# Fitting a nanobody to a stress-response A/B barrel protein

How can a binder cover greasy side chains while also satisfying the charges beside them? That is the problem at this site on a stress-response A/B barrel domain-containing protein from Dothideomycetes, where phenylalanine, leucine and methionine lie near lysine, arginine and acidic residues.

Target sequence: MPKIVRLTFFKIGDKDTIQEVIGLYSTLAQDATKDGKQYIQLSQASAPYEDHRNQGYNLMARCVFDSLTDMEYFDQADEVHAGIKKQLMPKFEARPLIIYSDMQ

Starting nanobody: EVQLVESGGGVVQPGGSLRLSCAASGFTLSDYFTYWYRQAAGIERELIASIPGKGHREYVDSVKGRFTISRDNSENTMYLQMNSLRAEDTGLYYCAATNDWTVPYDRPEYFDYWGQGTLVTVSS

This is the structural model for those sequences.
Amino acid sequence: MPKIVRLTFFKIGDKDTIQEVIGLYSTLAQDATKDGKQYIQLSQASAPYEDHRNQGYNLMARCVFDSLTDMEYFDQADEVHAGIKKQLMPKFEARPLIIYSDMQ
Amino acid sequence: EVQLVESGGGVVQPGGSLRLSCAASGFTLSDYFTYWYRQAAGIERELIASIPGKGHREYVDSVKGRFTISRDNSENTMYLQMNSLRAEDTGLYYCAATNDWTVPYDRPEYFDYWGQGTLVTVSS
Repeated sequence: MPKIVRLTFFKIGDKDTIQEVIGLYSTLAQDATKDGKQYIQLSQASAPYEDHRNQGYNLMARCVFDSLTDMEYFDQADEVHAGIKKQLMPKFEARPLIIYSDMQ
Repeated sequence: EVQLVESGGGVVQPGGSLRLSCAASGFTLSDYFTYWYRQAAGIERELIASIPGKGHREYVDSVKGRFTISRDNSENTMYLQMNSLRAEDTGLYYCAATNDWTVPYDRPEYFDYWGQGTLVTVSS
């Protein structure tokens, strides 16, 4: 079964928030568990180079999961991710863009 | 106690206007993505407008140019100004809020808070 690559693109108006999000994603794969086991294969975030084609998105996160079921757990049940959501939700200028596909 | 309370619904003739209010208590509305949904008889709730985060307002095509969503953070209240009302705008109008950007529009049952709804009837 192919792994799932998940990309999340954010519009963040505050530079300190961008660095905060990068830090939160850097430890996410170690801290988050499902049934007591780590399940996130990779988690990282970075600020893209400035380019008008970015359409105002100025931060991107990349996560890799073994399955769609693990990605759904990440969104719906994971407590570490839930804490990140609460912390960052008031700091977005717009709804993040979420795209995911098979990682062939 | 945490709640959302809609008000301002009523009966109006086609072409008329109404302003709906959604007052929040027990939480700060500006910390949330906030939404207006409507439900006509016999169909599922449909998204009509939202304020996603601190950014711009979003509308479905059927209400663009006629409805305006807004939020007054000092009153902890969201509004929906409805102009040029049509018979197809009749329905029960709900406000909703979530602090979870991963909840998709078509799964609104996962939103943290819902109001009880206010009825809008557009009839001649």

All structures and outcomes here are computed, and none is measured. Numbering is sequential along each chain, not by an antibody scheme, and residues belong to the binder unless marked as the target's. Each mutant is made from and compared with the template, the best design so far.

## D100→Y

Q: Should D100→Y be considered a downgrade from the template?

A: Yes, a large predicted downgrade. In CDR3, D100 lies against target K85 and forms a salt bridge with it. Tyrosine removes the charge and adds bulk, and the mutant finds no reliable binding position.

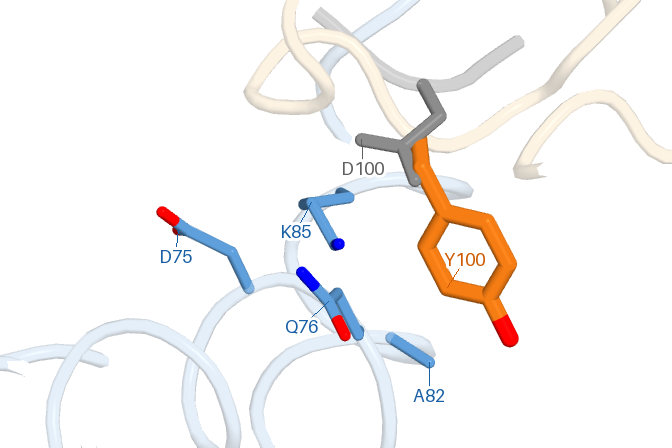
D100→Y, with the old side chain gray, the new one orange, and target D75, Q76, A82 and K85 blue. The close-ups each come from a single predicted structure, whose polar contacts are dashed; only those that persist from model to model count as bonds in the text.

## W101→D

Q: Should I expect W101→D to leave binding intact, or change it?

A: Expect a change, much for the worse. W101 in CDR3 touches target F10, K85, L88, F92 and P96. No convincing complex emerges with aspartate, probably because a small, charged group suits this mostly oily patch poorly.

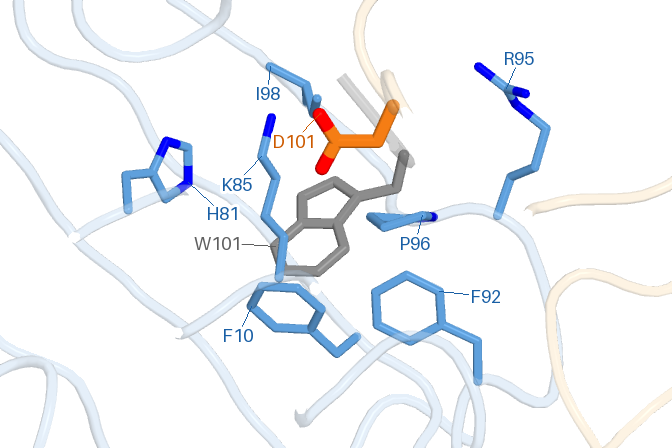
W101→D near target F10, K85, F92 and P96.

## W101→Y

Q: Would W101→Y help or hurt the interaction?

A: Help, greatly, in the prediction. Tyrosine keeps all of tryptophan's partners and adds target M89, although K54 stops resting on target P90. The smaller ring may fit the patch better. Y101 enters the template.

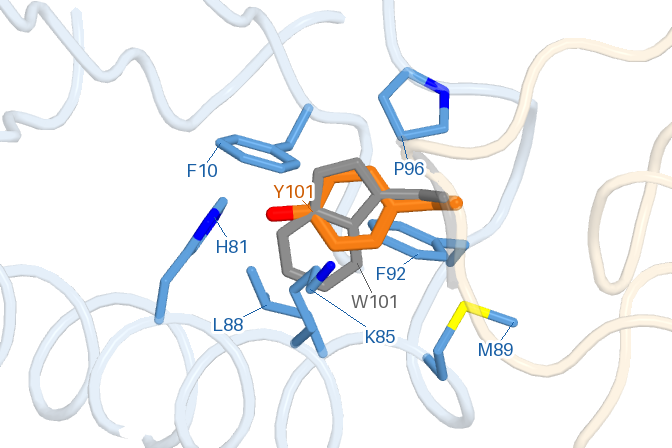
W101→Y among target F10, K85, L88, M89, F92 and P96.

## D100→S

Q: Judge D100→S: does predicted binding drop?

A: Yes, steeply. Serine hydrogen-bonds to target K85 but gives up the salt bridge and packing. New hydrogen bonds from T102 to target D75 and Q76 do not compensate, suggesting that the charge matters.

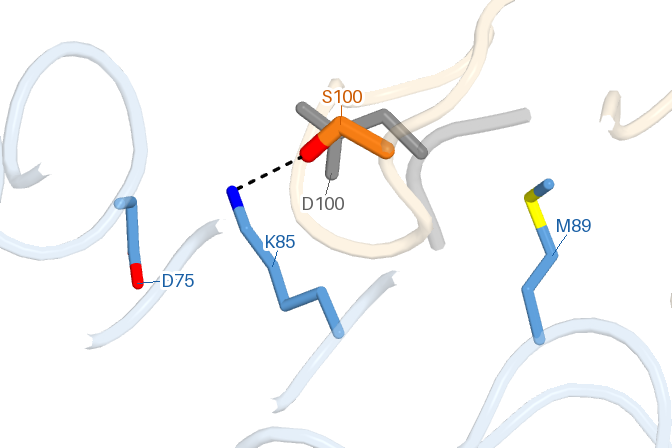
D100→S beside target D75, K85 and M89.

## Y101→V

Q: For Y101→V, in which direction does binding move, if any?

A: Downward: predicted binding deteriorates sharply. Valine is hydrophobic but probably too short to span the patch that tyrosine covers, and the binder's placement becomes uncertain.

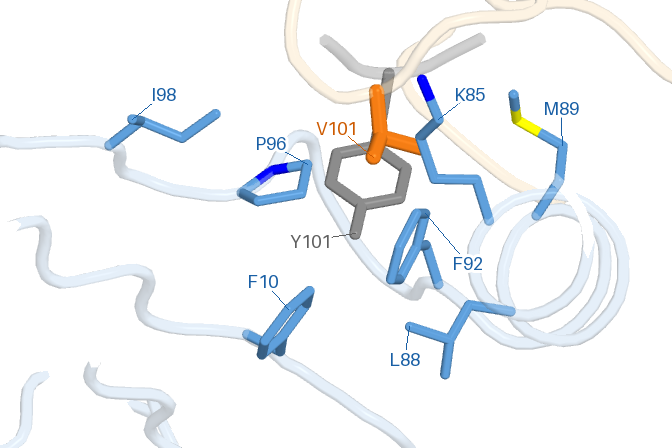
Y101→V with target F10, L88, M89, F92 and P96.

## T102→W

Q: Does T102→W count as a downgrade?

A: Yes, a severe one as modelled. T102 in CDR3 nestles against target D75 and hydrogen-bonds to target K85. Tryptophan removes the hydroxyl and may crowd this polar spot, though there is no dependable structure to show it.

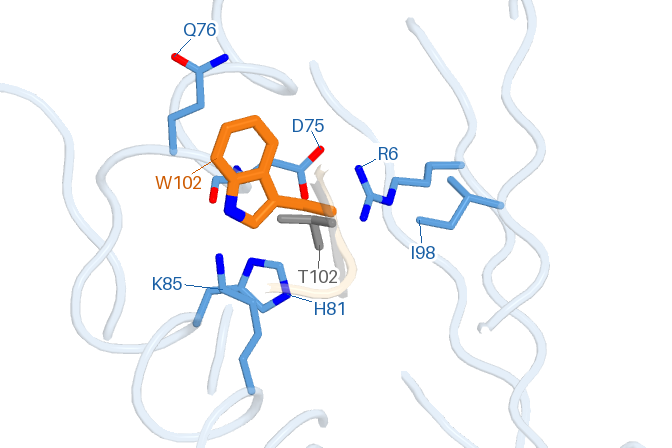
T102→W near target R6, D75, H81 and K85.

## T98→I

Q: Should T98→I leave binding intact, or change it?

A: Change it for the better, by prediction. Either residue only grazes target M89 from this CDR3 position, so direct contacts do not explain the gain. The effect may be indirect, since N99 now meets target M89 and E58 leans on target R95. I98 is carried forward.

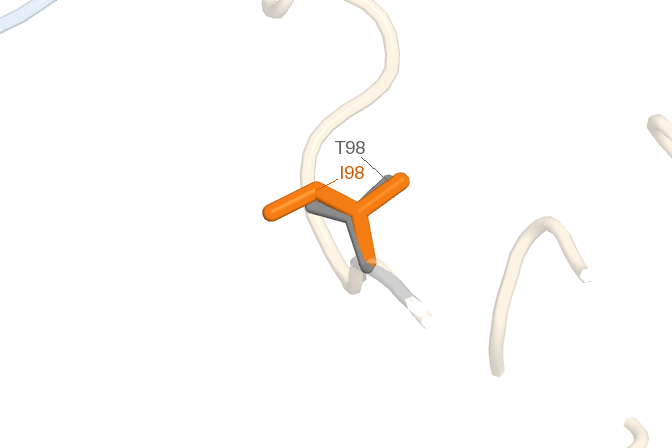
T98→I, with no target residue near enough to draw.

## Y32→F + F33→E

Q: Would Y32→F + F33→E help or hurt?

A: Hurt, badly, in the model. In CDR1, position 32 loses its faint touch on target M89, while position 33 trades packing against target M89, F92 and P96 for a salt bridge to target R95. R107 and Y110 gain bonds to target E72, but K54 loses its backbone bond to target F92. Losing the F33 ring is a plausible cause, though neither substitution is isolated.

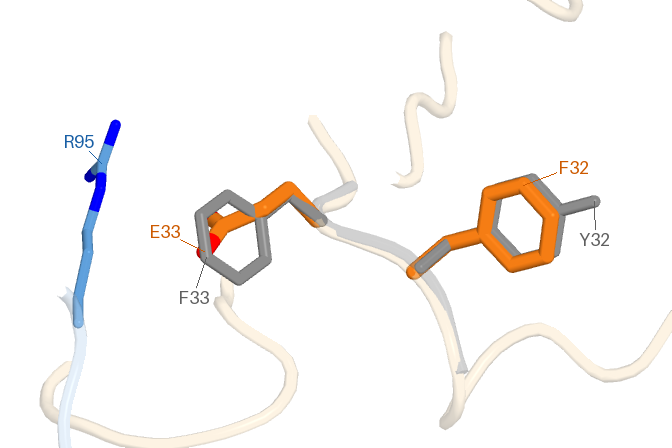
Y32→F + F33→E near target R95, with the old binder laid onto the new pose.

## F33→M + Y101→I

Q: Judge F33→M + Y101→I: does binding drop?

A: Yes, predicted binding plunges, leaving no trustworthy pose. Both original rings touch target M89, F92 and P96. Hydrophobicity alone seems unable to replace them, but the blame cannot be divided.

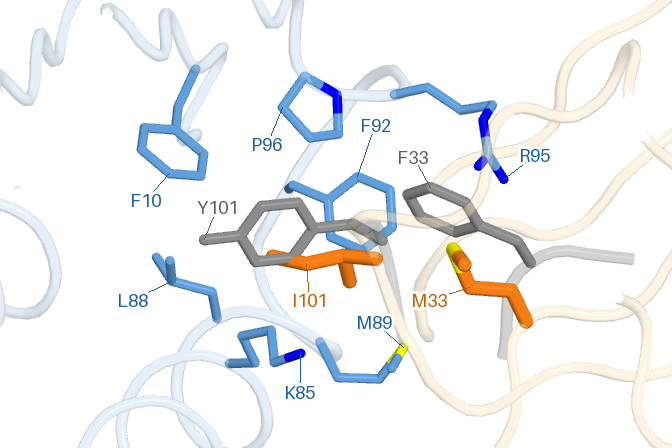
F33→M + Y101→I with target F10, M89, F92 and P96.

## T28→A + H56→S

Q: For T28→A + H56→S, what is the direction of any change?

A: Upward: predicted binding improves. In CDR2, S56 keeps histidine's contact with target A94, and both S56 and G55 gain backbone hydrogen bonds to the backbone of target E93. Position 28 in CDR1 has no lasting contact either way. Serine may let the backbones approach, though its share is not isolated. Both substitutions join the template.

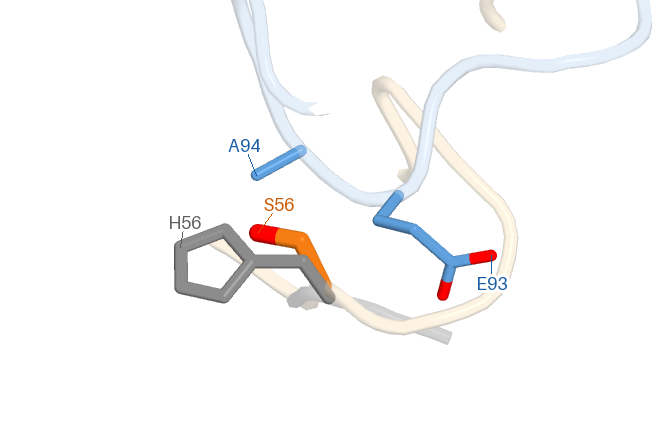
H56→S beside target E93 and A94.

## F33→Y

Q: Should we regard F33→Y as a downgrade?

A: Yes, a large one is predicted. The ring still meets target M89 and F92 but loses target P96, while S56, E58 and Y101 also shed packing contacts. The added hydroxyl may shift the ring on this nonpolar surface.

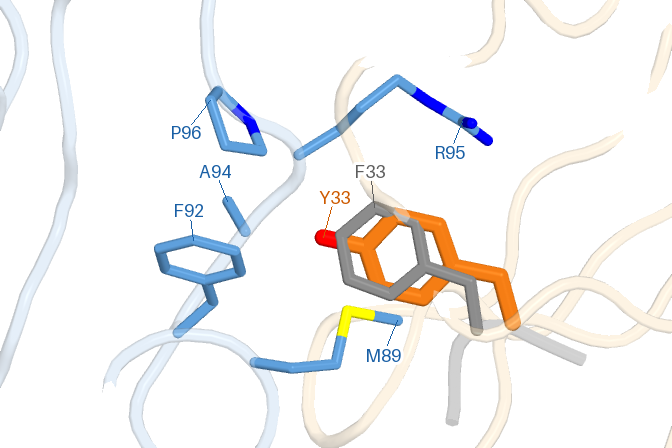
F33→Y with target M89, F92, R95 and P96.

## E58→S + Y101→Q

Q: Should I expect E58→S + Y101→Q to preserve binding, or change it?

A: Expect a change, far for the worse, with no credible complex. The pair removes both a CDR2 salt bridge to target R95 and the ring covering the hydrophobic patch. Either loss could contribute.

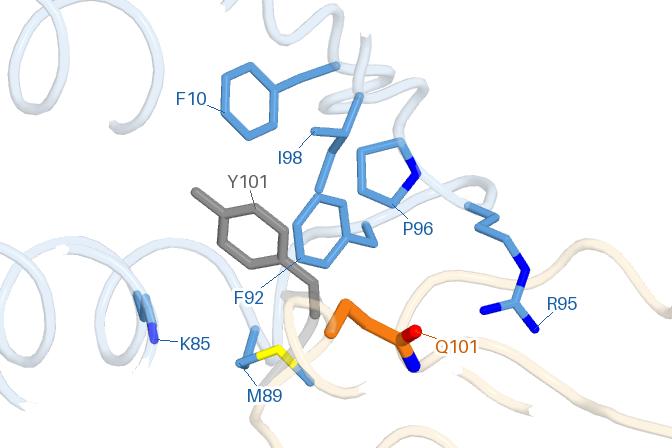
Y101→Q near target F10, M89, F92 and P96, with the mutant laid onto the template's pose.

## P52→W

Q: Would P52→W help or hurt the interaction?

A: Hurt, heavily, as computed. P52 in CDR2 rests on target R95. Tryptophan also reaches target A94, but K54 and G55 lose their backbone bonds to target F92 and E93, and F33 leaves target P96. The bulk probably pries the loops apart.

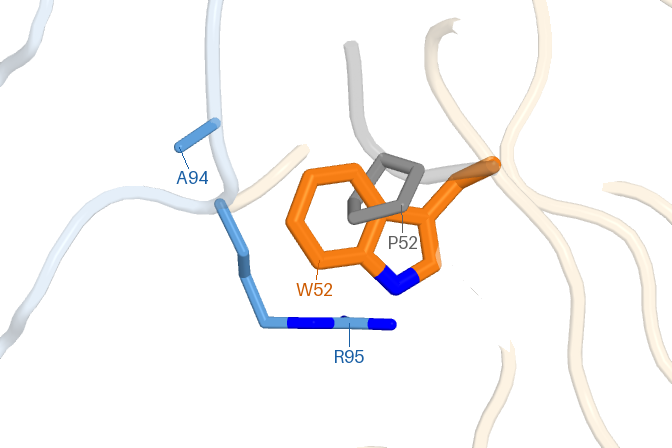
P52→W beside target A94 and R95.

## S56→Q + D100→Q

Q: Judge S56→Q + D100→Q: does binding fall?

A: Yes, a steep fall is predicted, and the binder cannot be placed reliably. One glutamine enlarges the residue beside target E93 and A94, and the other removes the charge facing target K85. The latter echoes earlier losses at position 100, though both may matter.

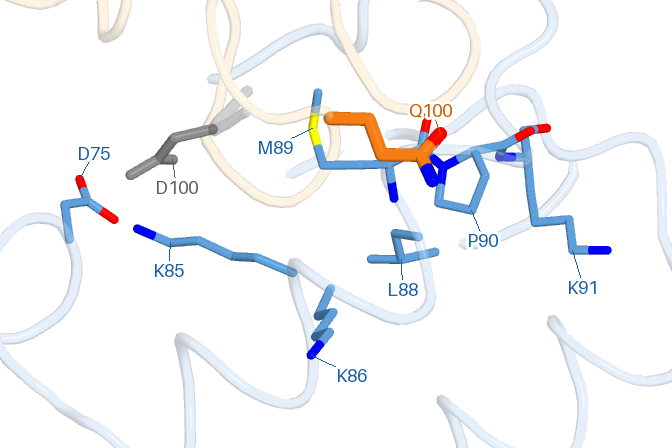
D100→Q near target D75, K85 and M89, with the mutant laid onto the template's pose.

## S56→R

Q: For S56→R, which way does binding go, if either?

A: Downward: modelled binding weakens. Arginine keeps the backbone bond to target E93 but loses contact with target A94, and G55 loses its own bond to target E93. A small residue appears to fit better.

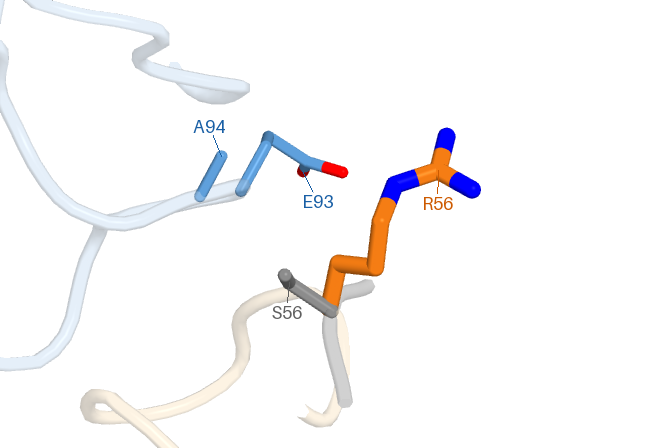
S56→R next to target E93 and A94.

## F33→I

Q: Is F33→I a downgrade from the template?

A: Yes, a predicted downgrade. Isoleucine retains target M89 but misses target F92 and P96, and T102 no longer presses against target K85. A branched chain apparently covers less of this surface than a flat ring.

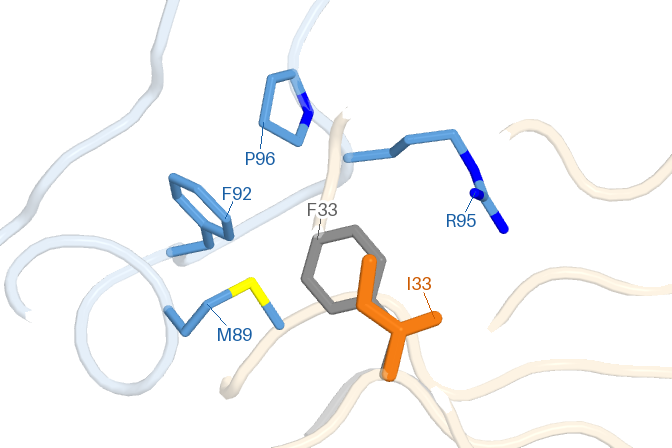
F33→I with target M89, F92, R95 and P96.

## D31→L + P52→Y

Q: Should D31→L + P52→Y leave binding intact, or alter it?

A: Alter it for the worse, by prediction. In CDR1, L31 rests on target P90, which aspartate only brushes. Y52 keeps target R95, hydrogen-bonds to its backbone and adds target F92 and A94. Yet G55 and S56 lose their backbone pairing with target E93, and F33 leaves target P96. This resembles P52→W, although L31's role is unresolved.

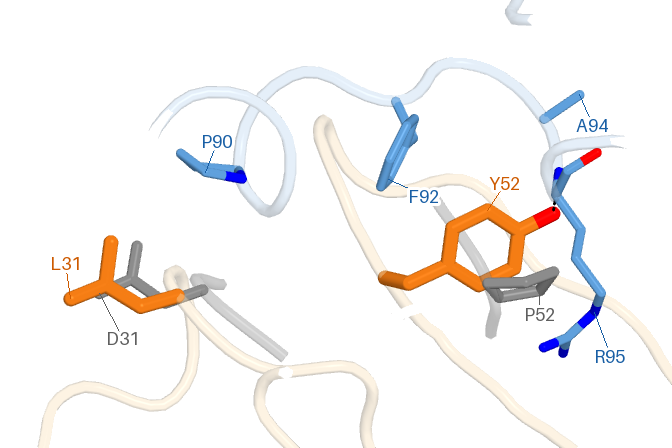
D31→L + P52→Y with target P90, F92, A94 and R95.

## Y35→D

Q: Would Y35→D help or hurt?

A: Hurt, greatly, in the prediction. This CDR1 position swaps a hydrogen bond to target R95 for a salt bridge, but G55, S56 and E58 lose contacts with target E93, A94 and R95, respectively. Reaching the shorter side chain may distort the surrounding fit.

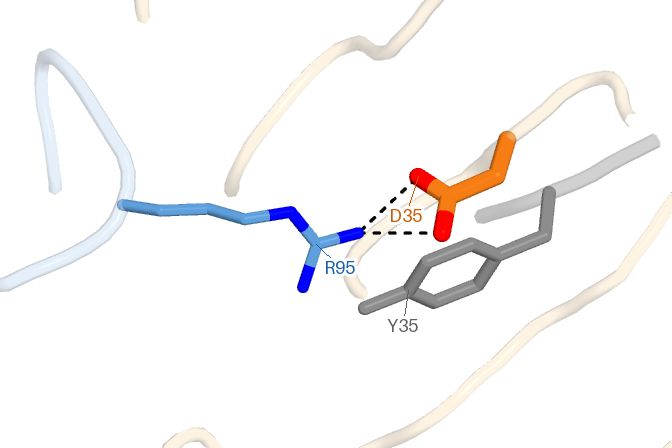
Y35→D beside target R95.

## E58→Q

Q: Judge E58→Q: does predicted binding drop?

A: Yes, it drops. Glutamine is similar in size but keeps neither the salt bridge nor the packing with target R95. F33 and P52 gain contacts with that arginine without making up the loss, which points to the charge.

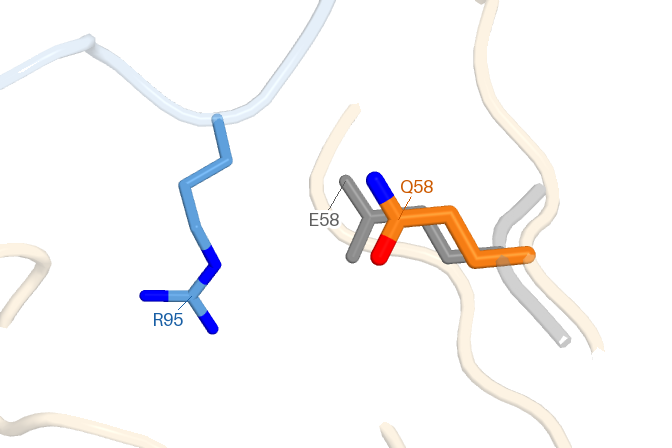
E58→Q near target R95.

## What this target wants

The best design combines T28→A + H56→S + T98→I + W101→Y. Its interface is modelled with confidence, and it is predicted to bind far better than the start.

Final sequence: EVQLVESGGGVVQPGGSLRLSCAASGFALSDYFTYWYRQAAGIERELIASIPGKGSREYVDSVKGRFTISRDNSENTMYLQMNSLRAEDTGLYYCAAINDYTVPYDRPEYFDYWGQGTLVTVSS

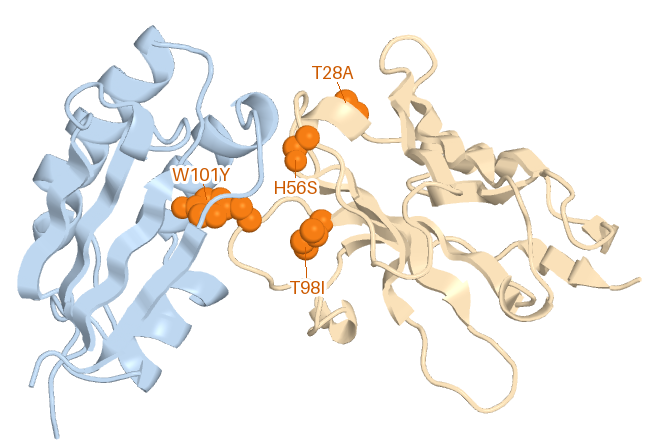
The final complex, with the target pale blue, the binder pale orange, and side chains that differ from the start as orange spheres.

The predictions favor two aromatic rings on the hydrophobic surface: phenylalanine at 33 against target M89, F92 and P96, and tyrosine at 101, which also reaches target F10, L88 and I98. Around them, they favor acids facing the bases, with D100 at target K85 and E58 at target R95. T102 hydrogen-bonds to the same lysine, and Y35 and S50 to the arginine.

In CDR2, compact P52 and S56 are preferred, apparently because they let residues 54 to 56 pair with the backbone of target F92 and E93. Isoleucine is favored at 98, perhaps indirectly.

The predictions argue against neutralizing either acid, replacing either ring with a nonaromatic side chain, adding a hydroxyl at 33, or putting bulk at 52, 56 or 102. Even a new salt bridge, as with aspartate at 35, can be a poor trade when neighboring contacts are lost.